# Editing an antibody Fv against a Flavobacterium nucleotidyltransferase family protein

Target, a nucleotidyltransferase family protein from an unclassified Flavobacterium: MSSFGLSSNYITKINSVFHQYFNIDEVIIFGSRAKGNYRDNSDIDLAIKGKLIDLSTLQQIENKLEELYIPNFIDLIIFDKIENPHLVNHINRVGKQFYKKGKSY

Starting Fv, numbered sequentially along each chain: VH: QVQLQQPGAELVKPGTSMKLSCKASGYTSDNSGIHWVKQRPGQGLEWIGMIFPVNDKIKYNENFKSKATLTVDKSSSTAYMQFSSLTSEDSAVYYCVRIIYSDDYDVPSKIYWGQGTTLTVSS VL: DIVLTQSPASLAVSLGQRATISCRASESIKEYGFGGLHWYQQKPGQPPKLLIFRASERASGIPVRFSGSGSRTDFTLTINPVEADDVATYYCHQQTDSVATFGSGTKLEIK

Binding was never measured, and all structures and outcomes here were computed predictions.

## Trial 1: heavy p.Tyr105Phe, light p.Glu31Ser and p.Thr96Ser

Heavy Tyr105 in CDR-H3 rested against target Gly31 and His90. Light Glu31 in CDR-L1 sat near target Asp43, while light Thr96 in CDR-L3 had no stable contact. Predicted affinity was higher, and this became the working design.

Heavy Phe105 met target His86, Leu87 and His90, light Ser31 hydrogen-bonded to target Asp43 and Asp75, and light Ser96 stayed uninvolved. Better hydrophobic packing and relief of acid-to-acid repulsion were both plausible, though neither was isolated.

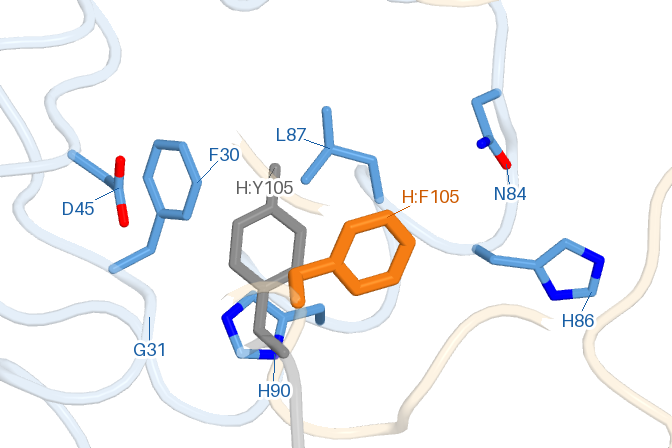
Heavy p.Tyr105Phe is shown (old side chain gray, new orange) with target His86, Leu87 and His90 (blue). Throughout, dashed lines are the polar contacts of just the one model drawn; the discussion ignores those that don't recur across predictions.

## Trial 2: heavy p.Asn31Lys and p.Phe105Tyr, light p.Ser31Gly

Heavy Asn31 in CDR-H1 touched and hydrogen-bonded to target His86, while heavy Phe105 and light Ser31 held the contacts just described. The variant was predicted to bind about equally well, so the working design stood.

Heavy Lys31 lay against target His86, heavy Tyr105 reached only target Gly31, and light Gly31 kept just a backbone hydrogen bond to target Asp75. The flat result could have concealed opposing effects.

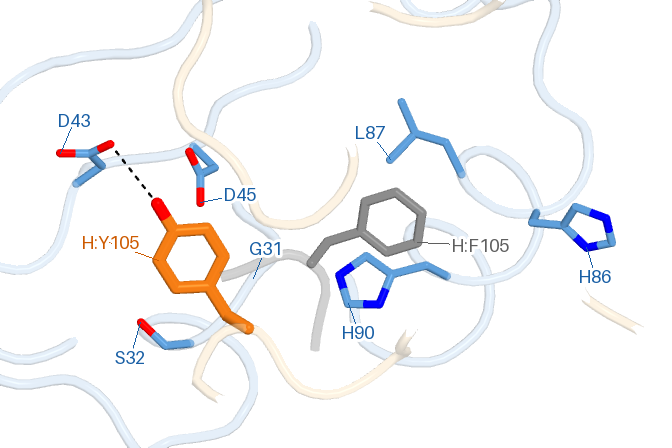
Heavy p.Phe105Tyr appears with target Gly31, His86, Leu87 and His90.

## Trial 3: heavy p.Asn31Lys

This time heavy Asn31, the partner of target His86, was replaced alone. The edit was expected to help and joined the working design.

The lysine still leaned on target His86, but lost the hydrogen bond and put a positive charge near target Arg93, so its own contacts did not explain the gain. The result did suggest that the other edits in trial 2 had together cancelled its benefit.

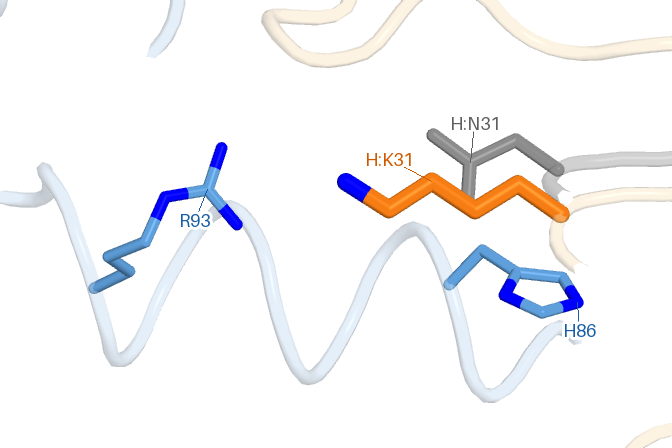
Heavy p.Asn31Lys is drawn with target His86 and Arg93.

## Trial 4: light p.Phe34Pro

Light Phe34 in CDR-L1 only grazed target Asn84 and Leu87. The proline variant was predicted to bind worse and was dropped.

Proline made no lasting contact, and nearby light Tyr32 lost its packing and hydrogen bond with target Leu76. Proline restricts the backbone and lacks an amide hydrogen, so it may have distorted the loop.

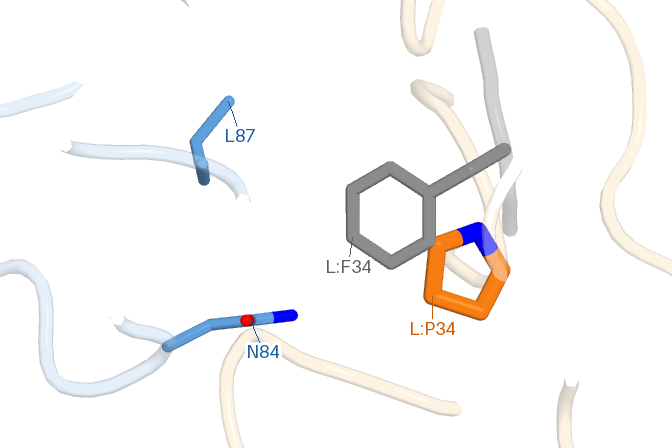
Light p.Phe34Pro is shown with target Asn84 and Leu87.

## Trial 5: heavy p.Asp30Thr and p.Val54His, light p.Tyr32Ala

Heavy Asp30 made a backbone hydrogen bond to target His86, and heavy Val54 in CDR-H2 touched target Pro85 and His86. Light Tyr32 lay across target Phe30, Asp75, Leu76 and Ile77. Predicted affinity was far lower, and the edits were discarded.

Heavy Thr30 merely brushed target His86, heavy His54 lost target Pro85, and light Ala32 retained only target Phe30. Removing the broad aromatic surface was a likely cost, though the heavy edits could have contributed.

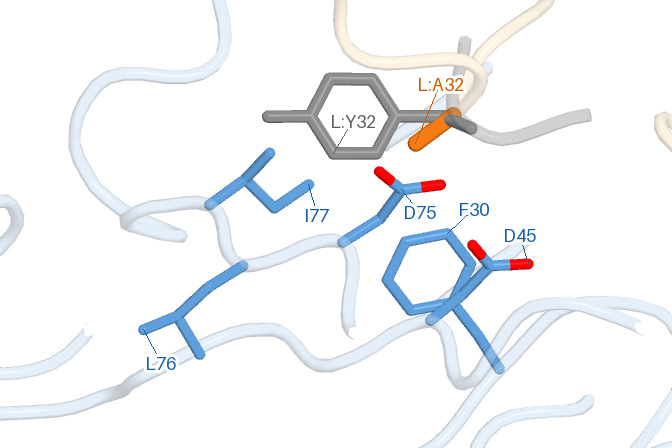
Light p.Tyr32Ala appears with target Phe30, Asp75, Leu76 and Ile77.

## Trial 6: heavy p.Val54Ile

Heavy Val54, against target Pro85 and His86, grew by a carbon. Predicted affinity was essentially unchanged, and valine stayed.

Isoleucine touched the same residues, suggesting that the extra bulk found nothing more to fill.

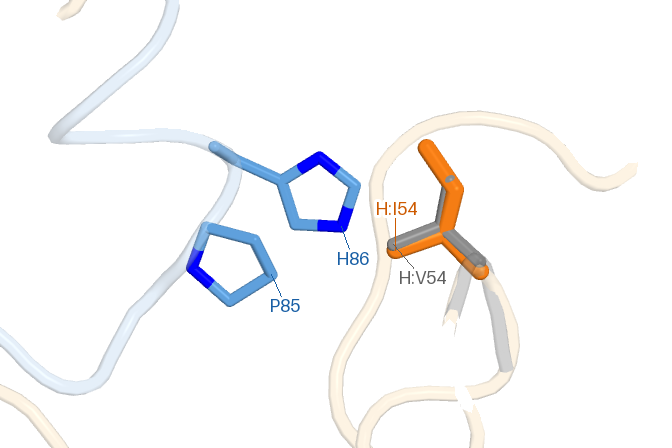
Heavy p.Val54Ile is drawn with target Pro85 and His86.

## Trial 7: heavy p.Tyr101Phe, p.Asp103Asn and p.Asp106Ile

In CDR-H3, heavy Tyr101 touched target His86, and heavy Asp103 made a backbone hydrogen bond to target Arg93. Heavy Asp106 met target Ser32, Lys35 and Asn37 through packing, a salt bridge and a hydrogen bond, respectively. The combination was expected to hurt badly and was not kept.

Heavy Phe101 and Asn103 kept their partners and added others, but heavy Ile106 only rested on target Gly31 and Ser32. Stripping acids from a loop facing target Lys35 and Arg93 probably spoiled the charge match.

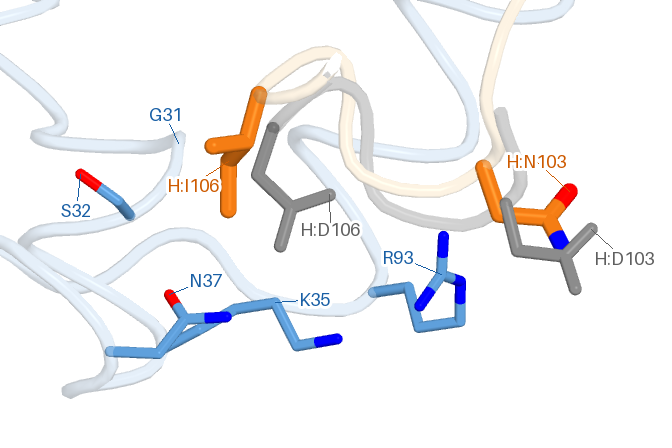
Heavy p.Asp106Ile and p.Asp103Asn are shown with target Ser32, Lys35, Asn37 and Arg93.

## Trial 8: light p.Tyr32Phe

Light Tyr32 covered the patch around target Phe30 and hydrogen-bonded to the backbone of target Leu76. The edit was expected to make little difference, and the working design kept tyrosine.

Phenylalanine lost that bond but preserved the packing and added target Asp45. The ring apparently mattered more than the hydroxyl.

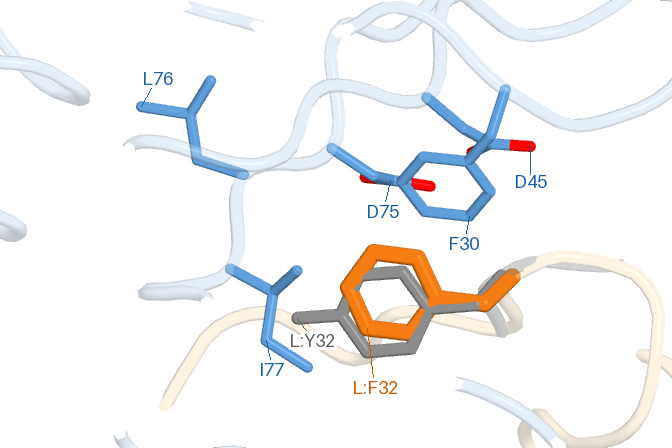
Light p.Tyr32Phe appears with target Phe30, Asp45, Leu76 and Ile77.

## Trial 9: heavy p.Phe52Leu

Heavy Phe52 in CDR-H2 lay along target Glu83, Asn84 and Pro85. The variant was expected to be a much weaker binder and was set aside.

Leucine kept target Asn84 and Pro85 but lost Glu83. Heavy Val54 also slipped off target Pro85, and light Tyr32 lost its hydrogen bond. The flat ring may have seated the wider interface in a way that a branched side chain could not.

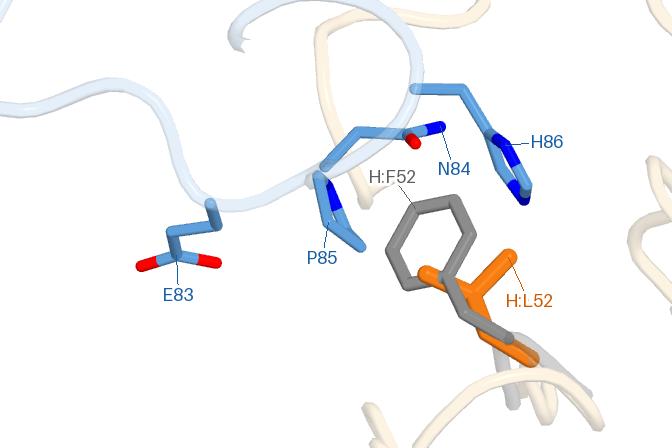
Heavy p.Phe52Leu is drawn with target Glu83, Asn84, Pro85 and His86.

## Trial 10: heavy p.Val54Ala

Heavy Val54, beside target Pro85 and His86, was trimmed. The variant was predicted to bind much as before, so valine remained.

Alanine only skimmed target His86. Since isoleucine was also neutral, packing here probably contributed little.

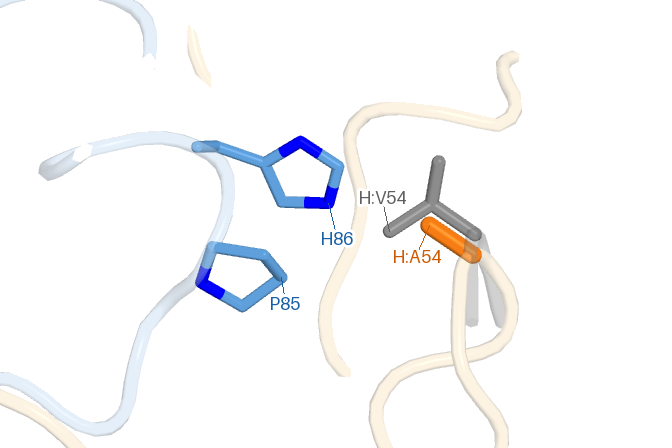
Heavy p.Val54Ala is shown with target Pro85 and His86.

## Trial 11: light p.Tyr32Phe, p.Ala59Val and p.Val99Thr

Light Tyr32 still covered target Phe30 and Asp75 through Ile77. Neither light Ala59 in CDR-L2 nor light Val99 in CDR-L3 consistently touched the target. This variant was predicted to bind better and became the working design.

Light Phe32 added target Asp45 and Leu87, while the other new residues stayed out of contact. The salt bridge to target Glu83 passed from heavy Lys59 to heavy Lys57. Because light p.Tyr32Phe alone had been neutral, the gain seemed to need at least one companion edit, perhaps acting indirectly on loop position.

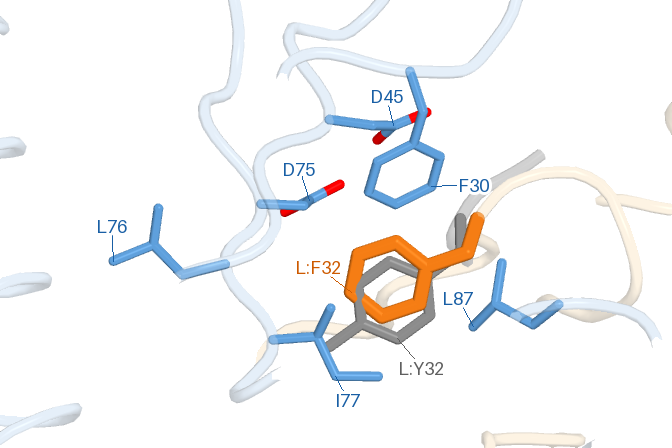
Light p.Tyr32Phe appears with target Phe30, Asp45, Ile77 and Leu87.

## Trial 12: heavy p.Ile34Met

Heavy Ile34 in CDR-H1 had no persistent target contact. Predicted affinity hardly moved, and isoleucine was retained.

Methionine did not engage the target either, which likely explained the indifference.

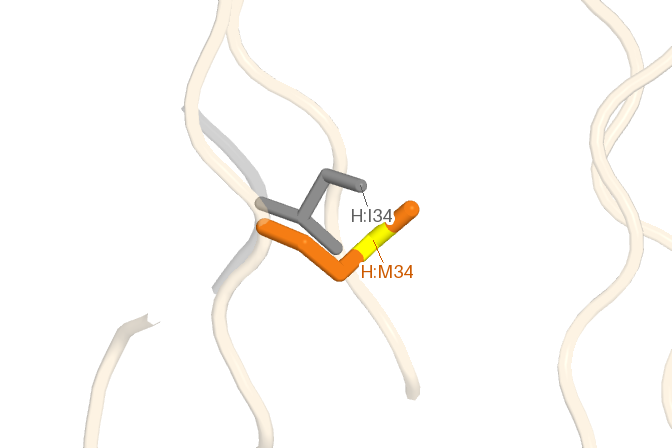
Heavy p.Ile34Met is shown with no target residue near enough to draw.

## Trial 13: heavy p.Phe52Leu, light p.Phe34Tyr and p.Ser98Glu

Heavy Phe52 now rested on target Asn84, Pro85 and His86. Light Phe34 grazed target Asn84 and Leu87, and light Ser98 brushed target Glu83. Predicted affinity was much lower, and nothing was carried forward.

The complex could not be modelled reliably, leaving the new contacts unknown. The leucine had already been costly alone, and a glutamate near target Glu83 may have added repulsion.

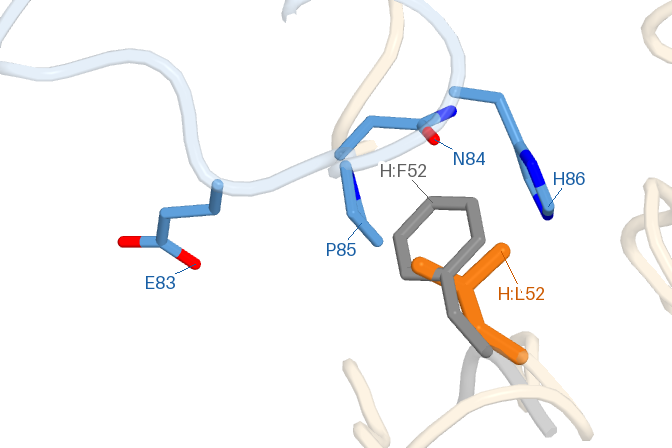
Heavy p.Phe52Leu is drawn with target Glu83 through His86.

## Trial 14: heavy p.Tyr101Leu and p.Phe105Tyr, light p.Phe32Val

Heavy Tyr101 touched target His86, heavy Phe105 met target His86, Leu87 and His90, and light Phe32 spanned the patch around target Phe30. The variant was predicted to bind far worse and was rejected.

Heavy Leu101 kept its partner, but heavy Tyr105 traded target His86 and Leu87 for Phe30 and Gly31. Light Val32 lost target Asp45 and Leu76, and heavy Asp104 lost its salt bridge to target Arg93. Reduced aromatic coverage and a shifted CDR-H3 plausibly shared the blame.

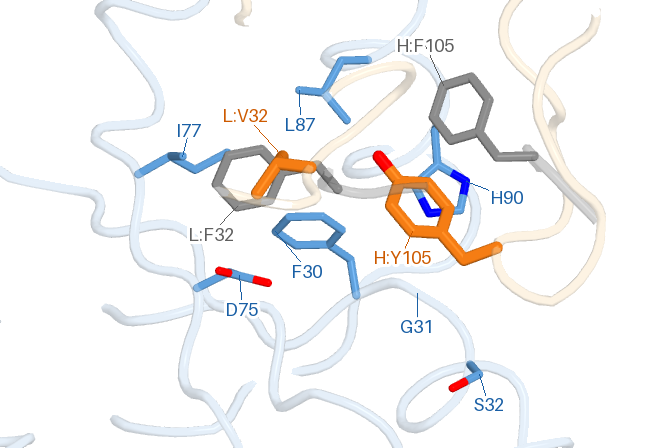
Light p.Phe32Val and heavy p.Phe105Tyr appear with target Phe30, Gly31, Ile77, Leu87 and His90.

## Trial 15: heavy p.Phe52Leu, p.Tyr101Arg and p.Asp104Phe

Heavy Phe52 and Tyr101 both contacted target His86. Heavy Asp104 formed salt bridges with target Lys35 and Arg93 and hydrogen-bonded to target His90. These edits were expected to hurt severely, leaving the working design unchanged.

No trustworthy binding arrangement emerged. Beyond the leucine's earlier cost, removing an acid and adding arginine probably suited this basic patch poorly.

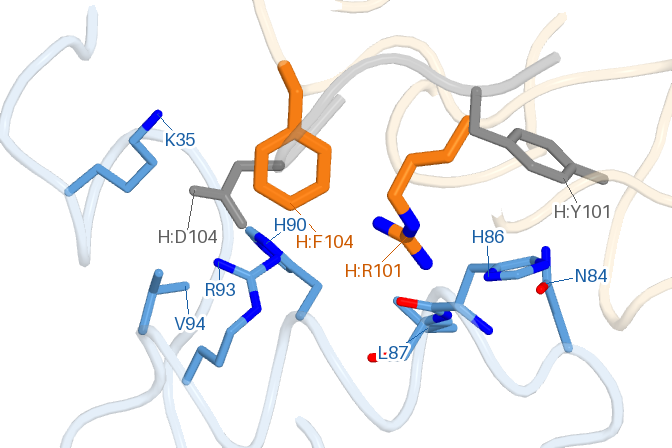
Heavy p.Asp104Phe and p.Tyr101Arg are overlaid on the working design's pose, with target Lys35, His86, His90 and Arg93.

## The final design and what the predictions favored

The best design came from trial 11 and was expected to be a far stronger binder than the start. It carried heavy p.Asn31Lys and p.Tyr105Phe, plus light p.Glu31Ser, p.Tyr32Phe, p.Ala59Val, p.Thr96Ser and p.Val99Thr.

Final sequence: VH: QVQLQQPGAELVKPGTSMKLSCKASGYTSDKSGIHWVKQRPGQGLEWIGMIFPVNDKIKYNENFKSKATLTVDKSSSTAYMQFSSLTSEDSAVYYCVRIIYSDDFDVPSKIYWGQGTTLTVSS VL: DIVLTQSPASLAVSLGQRATISCRASESIKSFGFGGLHWYQQKPGQPPKLLIFRASERVSGIPVRFSGSGSRTDFTLTINPVEADDVATYYCHQQSDSTATFGSGTKLEIK

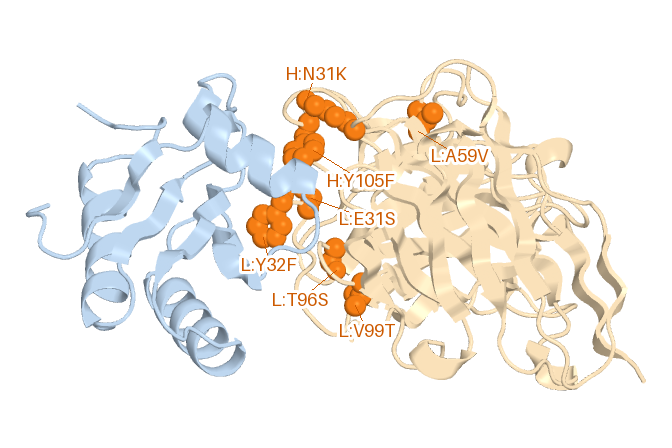
The final complex is shown with the target pale blue, the binder pale orange and the changed side chains as orange spheres.

The predictions favored aromatic packing, most clearly from heavy Phe52 against target Asn84 through His86. Light position 32 accepted tyrosine or phenylalanine over target Phe30 and Ile77, and heavy position 31 preferred lysine to asparagine. Heavy position 54 tolerated alanine, valine or isoleucine.

With less certainty, since the edits came in groups, they favored heavy Tyr101 and Phe105 along the target's His86 helix, acidic heavy Asp104 and Asp106 facing the basic patch around target Lys35, and a small polar residue at light position 31.

The changes to avoid were swapping interface rings for aliphatic side chains, putting proline at light position 34 and, more tentatively, removing the CDR-H3 acids or placing glutamate beside target Asp43 or Glu83.